# Mutating a minibinder against a mycobacterial DUF3168 protein

The starting design is a 73-residue minibinder that rests its first and third helices on strands and loops of a DUF3168 domain-containing protein from Mycobacterium.

Starting design: SYLAKIAFVMDLILRLYRNPNFNPDDYMVSPEQKKLKPYKKDFKKTAKTARKKFTDPEDVEDFVEAEAIKILS

Target: MSYPTPKPAVKAARTVLAARFAPVQFATKIPNVRPEKFGRVSRAGGGMRSLVTDSARILVELWVNQSVPGGAVGVVEQFCCDAIAALQNAQGTFVDGVFIRGFTNIDGPVDFPDPDVTDMERWQFQGDWLVSTS

In silico complex, binder last:
């Protein structure tokens, strides 16, 4: 029995968030020219839950400029809540050829200041991104 | 392969879990997949039961996997 090839789970999560929050940029690296809001999606761990499911632990970091109307802390917290909901609401859909089975075991959101980016609030959350191996 | 078939059935049931009005025939398009059409009532029942009994995606997945294995056995 051959082991299934893992699907690009992080890329799928990034696609969900980019679509939900267009034109906010979601990348794997911090952009050189920083927009008012941006996000980073990366793999924090996880592994195969079964031969038919990969449980990828994903980390989502969201930055909001201190200058945003309404207060950056409130805006970035709500941004995290909306991003969590977007990933949860992807259950039962295809994204980039990857079938999404769910998003669960969520930690956060938490305030996690970036000492190198003092003009922005950074908040983050993690969760288990369940994707099909088919 | 058997694993690919299980994964496909789980994904179809989860589409029905997400949207009970989803038409399974739109998902079963290849000749191999069309052989699964006799089990459409079983897929719909599994999705309905999962929606009634579970909210945690891991619990839903475990139940749906077990039912897919039974249906395809």

Helix 1 lies across the target's L51, V52, F99 and R101, while acidic side chains on helix 3 pair with the target's R49 and R101. All structures and outcomes here are computed, and none has been checked by experiment.

Each mutant is made from the best design so far and compared with it. Only mutations predicted to be advantageous are carried forward.

## 1. What does L3K do in helix 1?

L3K is predicted to be severely damaging. Leucine rests against the target's M1 and L51, whereas the lysine mutant cannot be placed reliably on the target. A positive charge probably suits these nonpolar neighbours poorly.

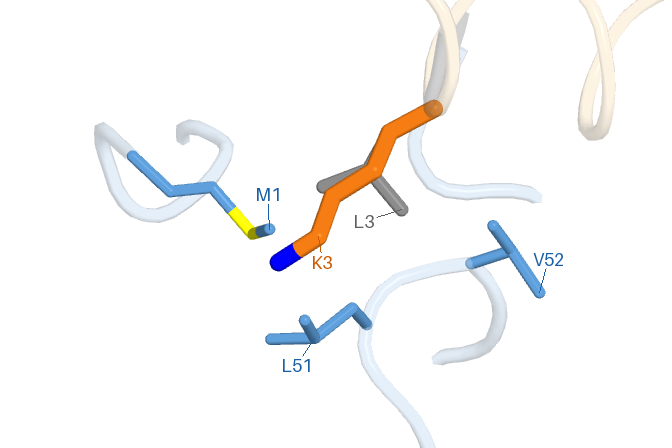
L3K is laid onto the earlier design's pose, with the old side chain gray, the new one orange, and target residues M1, L51 and V52 blue. The close-ups each come from a single predicted structure, whose polar contacts are dashed; only those that persist from model to model count as bonds in the text.

## 2. How does E58H fare in helix 3?

This mutation is predicted to be damaging. Glutamate forms a salt bridge with the target's R49, touches its T104 and hydrogen-bonds to its N105, despite the like charge of target D128 nearby. With histidine the binding arrangement is uncertain, perhaps because the stiffer ring cannot reach the same partners.

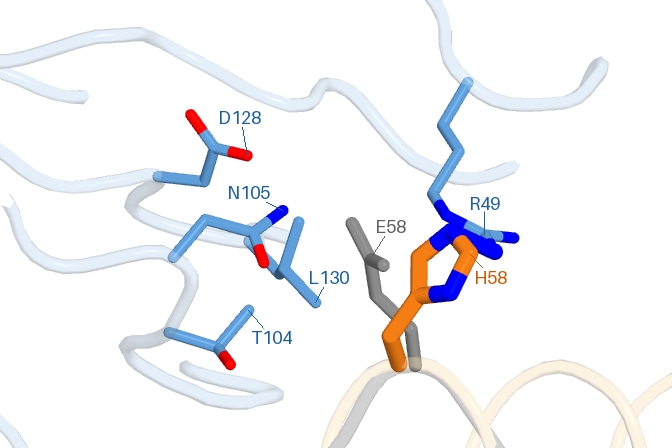
E58H is shown with target residues R49, T104, N105 and D128.

## 3. What follows from M10T in helix 1?

The prediction is that M10T is damaging. Methionine lies against the target's V52 and R101, and no dependable pose emerges with threonine. A short, branched, more polar side chain may be unable to fill the space between them.

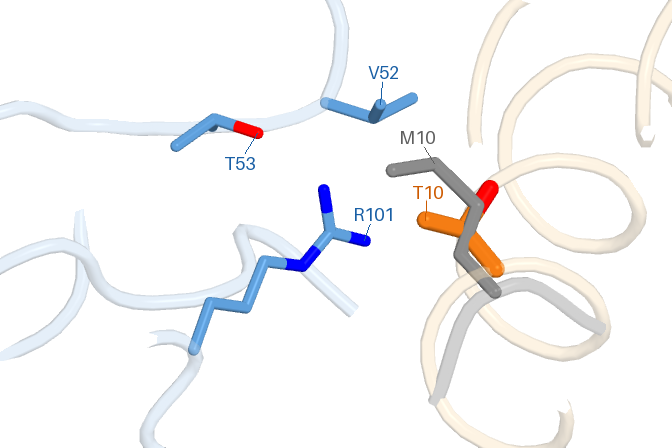
M10T appears beside target residues V52, T53 and R101.

## 4. What is the effect of E61T in helix 3?

E61T is predicted to be highly advantageous and is carried forward. Glutamate hydrogen-bonds to the target's T53 and forms a salt bridge with its R101, while threonine only grazes these residues and target L130.

Elsewhere, binder L3 gains contact with target V52 and binder E65 gains a hydrogen bond to target S50, although binder D11 loses its bond to target S132. The smaller side chain may let the helices settle more comfortably, outweighing the lost salt bridge.

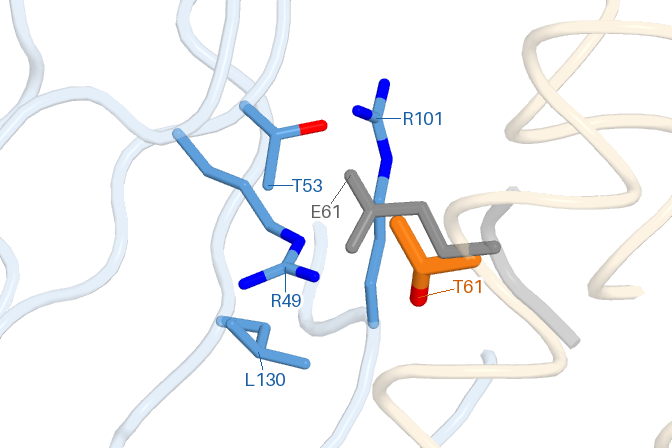
E61T is drawn with target residues R49, T53, R101 and L130.

## 5. How does the design respond to L14I in helix 1?

Predicted to be advantageous, L14I joins E61T in the best design so far. Both leucine and isoleucine sit against the target's F99 and R101. Binder D11 regains its hydrogen bond to target S132, and binder R18 shifts its packing from target G92 and T93 to target Q91. Branching nearer the backbone may adjust the fit while keeping the contact hydrophobic.

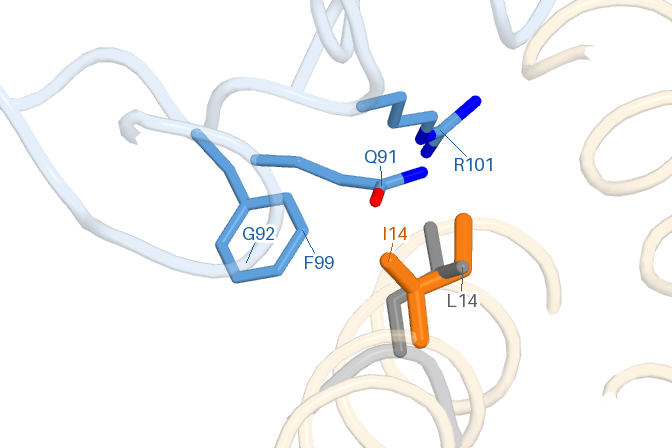
L14I is shown among target residues Q91, G92, F99 and R101.

## 6. What comes of A4Q in helix 1?

A4Q is predicted to be tolerated, without benefit. Alanine and glutamine both just brush the target's S134, so the longer, polar side chain appears to find no useful partner.

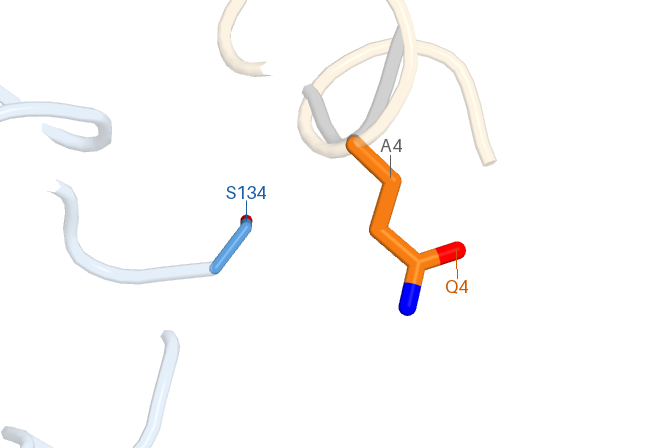
A4Q appears with target residue S134.

## 7. What does I69L do in helix 3?

The swap is predicted to be neutral. Neither side chain makes lasting contact with the target, which probably explains why exchanging these similar hydrophobic residues matters so little.

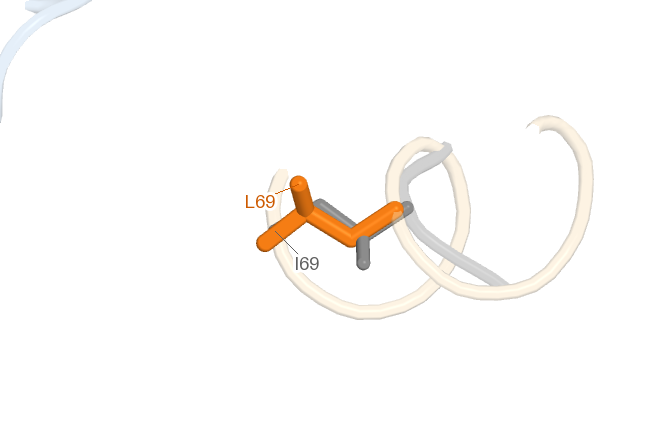
I69L is shown with no target residue near enough to draw.

## 8. How does Y27A fare in a binder loop?

Y27A is predicted to be advantageous and is kept alongside E61T and L14I. Tyrosine leans on the target's F94, whereas alanine has no persistent contact with the target. The hydrogen bond from binder D11 to target S132 also disappears. These losses do not explain the improvement.

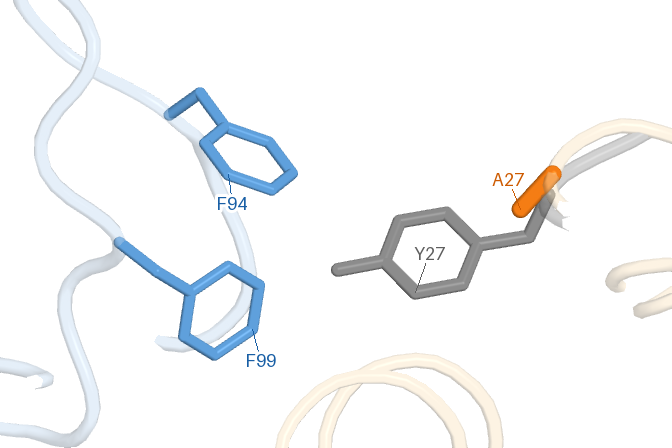
Y27A is drawn with target residues F94 and F99.

## 9. What happens with T61Q in helix 3?

Glutamine here is predicted to be damaging, so threonine stays. Threonine now rests on the target's T53. Glutamine also reaches target L130 and R101, hydrogen-bonding to the latter, and binder D11 recovers its bond to target S132.

Both glutamate and glutamine thus engage more of the target than threonine does, yet fare worse. This suggests that a compact side chain matters more here than added polar bonds.

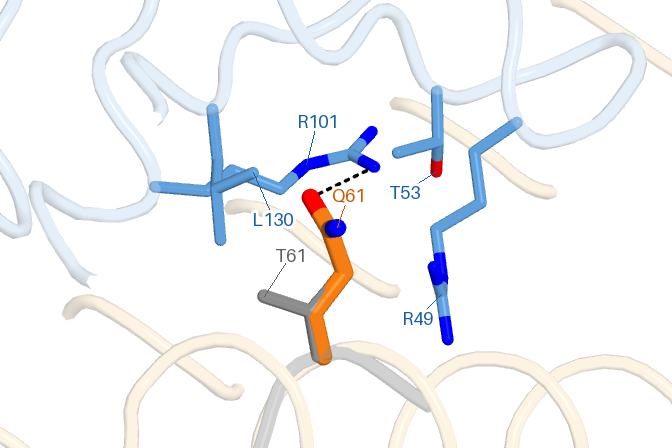
T61Q appears among target residues R49, T53, R101 and L130.

## 10. What is the effect of I6Q in helix 1?

I6Q is predicted to be highly damaging. Isoleucine meets the target's V52, and the mutant has no trustworthy docked arrangement. A valine side chain offers an amide no hydrogen bonds, so this contact probably needs to be hydrophobic.

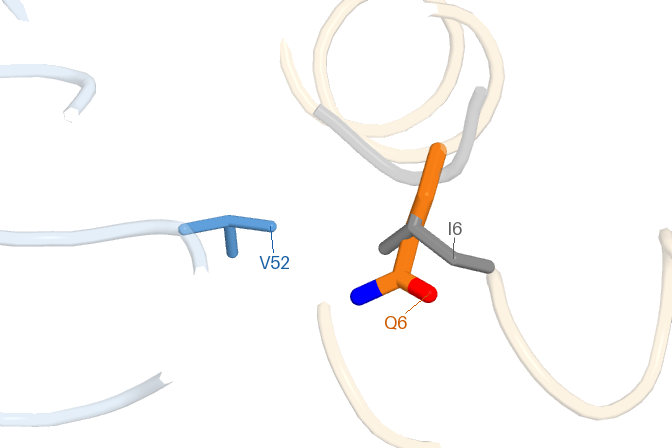
I6Q is shown beside target residue V52.

## 11. How does the design respond to L3S in helix 1?

Serine is predicted to be tolerated, with no gain. Leucine contacts the target's M1, L51 and V52, while serine only skims its L51, V52 and S134. Binder D11 regains its hydrogen bond to target S132. Leucine's packing seems dispensable, at least in this version of the design.

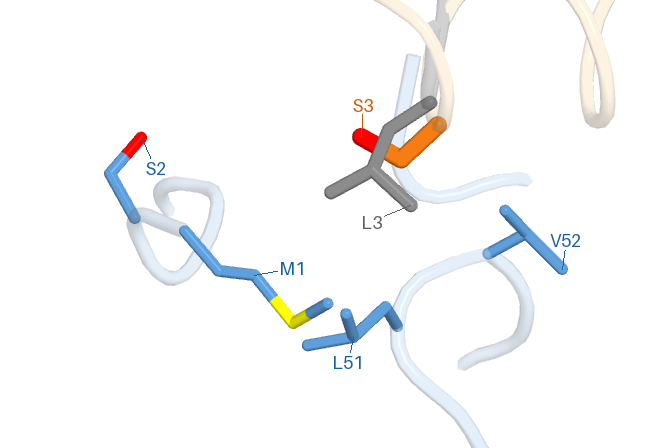
L3S is drawn with target residues M1, S2, L51 and V52.

## 12. What about L3W at the same position?

L3W is also predicted to be neutral, and leucine remains. Tryptophan keeps the contacts with the target's L51 and V52 but loses its M1. Since small and large residues both fit, lysine's charge is a likelier problem than its size, though L3K was made in an earlier design.

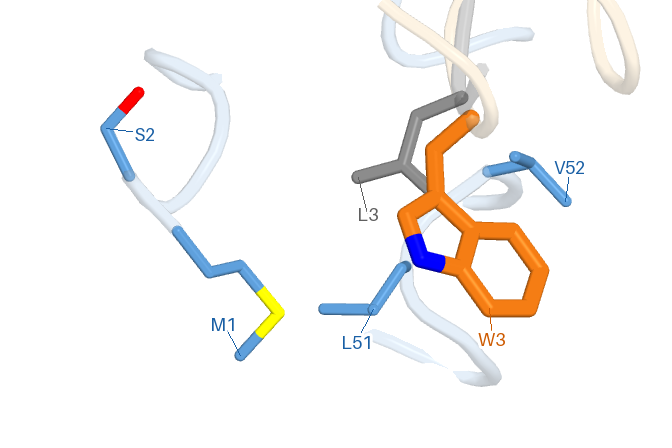
L3W appears with target residues M1, S2, L51 and V52.

## 13. What follows from E65L in helix 3?

This mutation is predicted to be severely damaging. Glutamate hydrogen-bonds to the target's S50 and lies against its V52, while the mutant's placement is unresolved. Leucine could supply nonpolar contact but its side chain cannot accept a hydrogen bond, which may be the decisive loss.

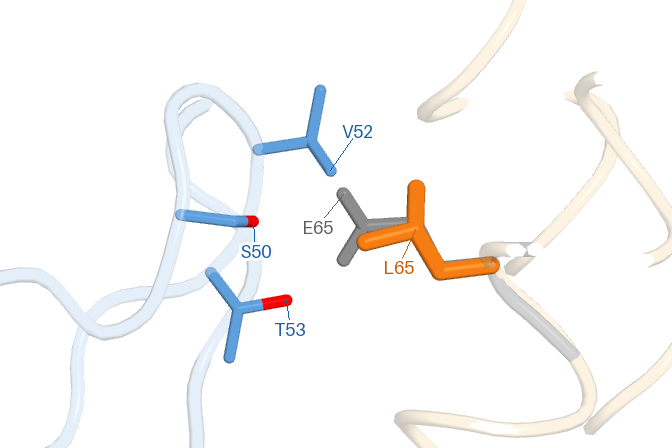
E65L is overlaid on the earlier design's pose, with target residues S50, V52 and T53.

## 14. What does E58Q do in helix 3?

E58Q is predicted to be tolerated but no better. Glutamine keeps glutamate's contact with target R49 and its hydrogen bond to target N105. The salt bridge to target R49 goes, but so does the like charge beside target D128, and these effects may cancel. Together with the earlier E58H mutant, this suggests that shape and hydrogen bonding count for more than charge.

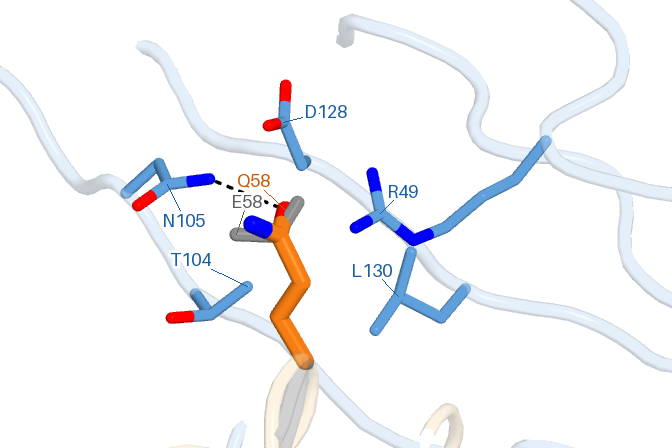
E58Q is shown among target residues R49, T104, N105 and D128.

## 15. How does Y17L fare in helix 1?

The predicted effect is neutral. Tyrosine rests against the target's Q91, which leucine hardly reaches, so the aromatic ring's contact seems to contribute little.

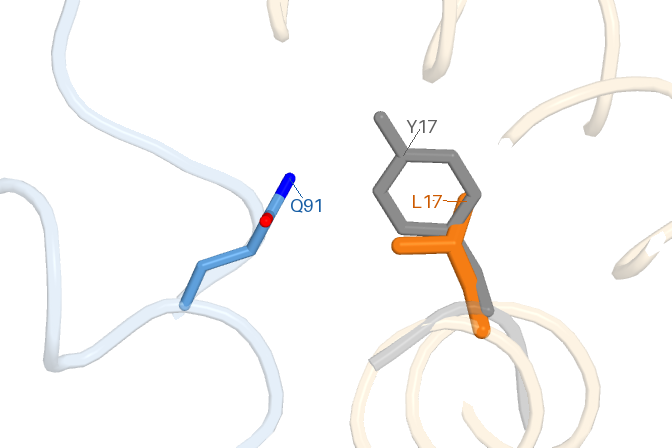
Y17L is drawn beside target residue Q91.

## 16. What comes of E65R in helix 3?

Arginine is predicted to be highly damaging. Where glutamate engages the target's S50 and V52, this mutant yields no reliable pose. Reversing the charge may disrupt the hydrogen bond to target S50 and repel target R49. Like leucine, arginine lacks a side-chain hydrogen-bond acceptor, a plausible common cause.

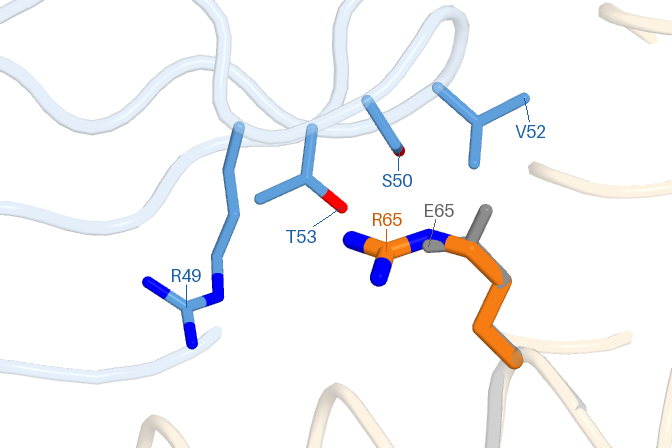
E65R is laid onto the earlier design's pose, with target residues R49, S50, V52 and T53.

## 17. What happens with A4S in helix 1?

A4S is predicted to make no real difference. Serine, like alanine and glutamine, has only glancing contact with the target's S134, as expected of a position at the rim of the interface.

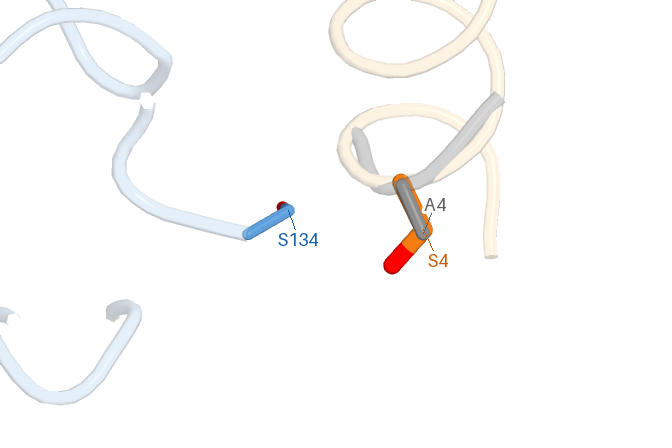
A4S appears beside target residue S134.

## 18. What is the effect of A7Q in helix 1?

The mutation is predicted to be damaging. Alanine sits against the target's V52. Glutamine keeps that contact, touches target S134 and hydrogen-bonds to target T133 and S134, but binder L3 loses contact with target V52. The extra bulk may disturb the helix's close approach, a cost that bonds to the target's chain end apparently do not repay.

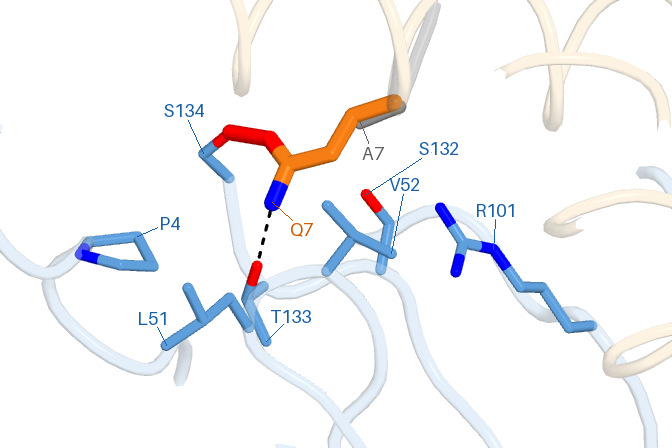
A7Q is shown with target residues including L51, V52, T133 and S134.

## 19. How does the design respond to I14Y in helix 1?

I14Y is predicted to be severely damaging. Tyrosine retains isoleucine's contacts with the target's F99 and R101 and adds its Q91, so contacts alone do not account for the result. The large ring may crowd a site that accommodates leucine and suits isoleucine better.

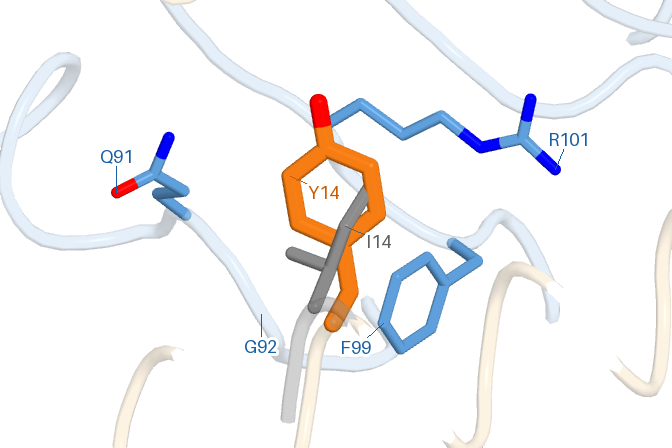
I14Y is drawn among target residues Q91, G92, F99 and R101.

## Which design comes out best?

The best design carries E61T, L14I and Y27A. Together they are predicted to be highly advantageous relative to the start, and the interface is modelled with confidence.

Final design: SYLAKIAFVMDLIIRLYRNPNFNPDDAMVSPEQKKLKPYKKDFKKTAKTARKKFTDPEDVTDFVEAEAIKILS

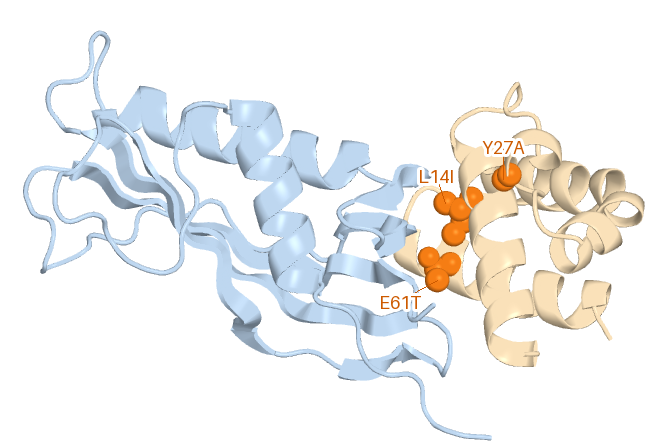
The whole final complex shows the target in pale blue and the binder in pale orange, with side chains that differ from the start as orange spheres.

## What does this target want from a binder?

On helix 1, the predictions favor hydrophobic side chains of well-matched size. Around target V52, that means binder I6, a small A7 and a long M10. Against target F99 and R101, isoleucine is preferred at binder position 14.

On helix 3, they favor a compact threonine at position 61 beside target T53, glutamate at 65 to bond with target S50, and glutamate or glutamine at 58 to meet target R49 and N105. The modelled interface also has salt bridges from binder D11 and D62 to target R101 and R49, respectively, though no mutant tests them.

Binder positions 3, 4, 17 and 69 accept the uncharged replacements tried, and alanine is preferred to tyrosine at 27. The predictions argue against lysine at binder position 3, polar replacements at 6 and 10, histidine at 58, and leucine or arginine at 65. They also disfavor bulkier side chains at 7, 14 and 61, even when these add contacts.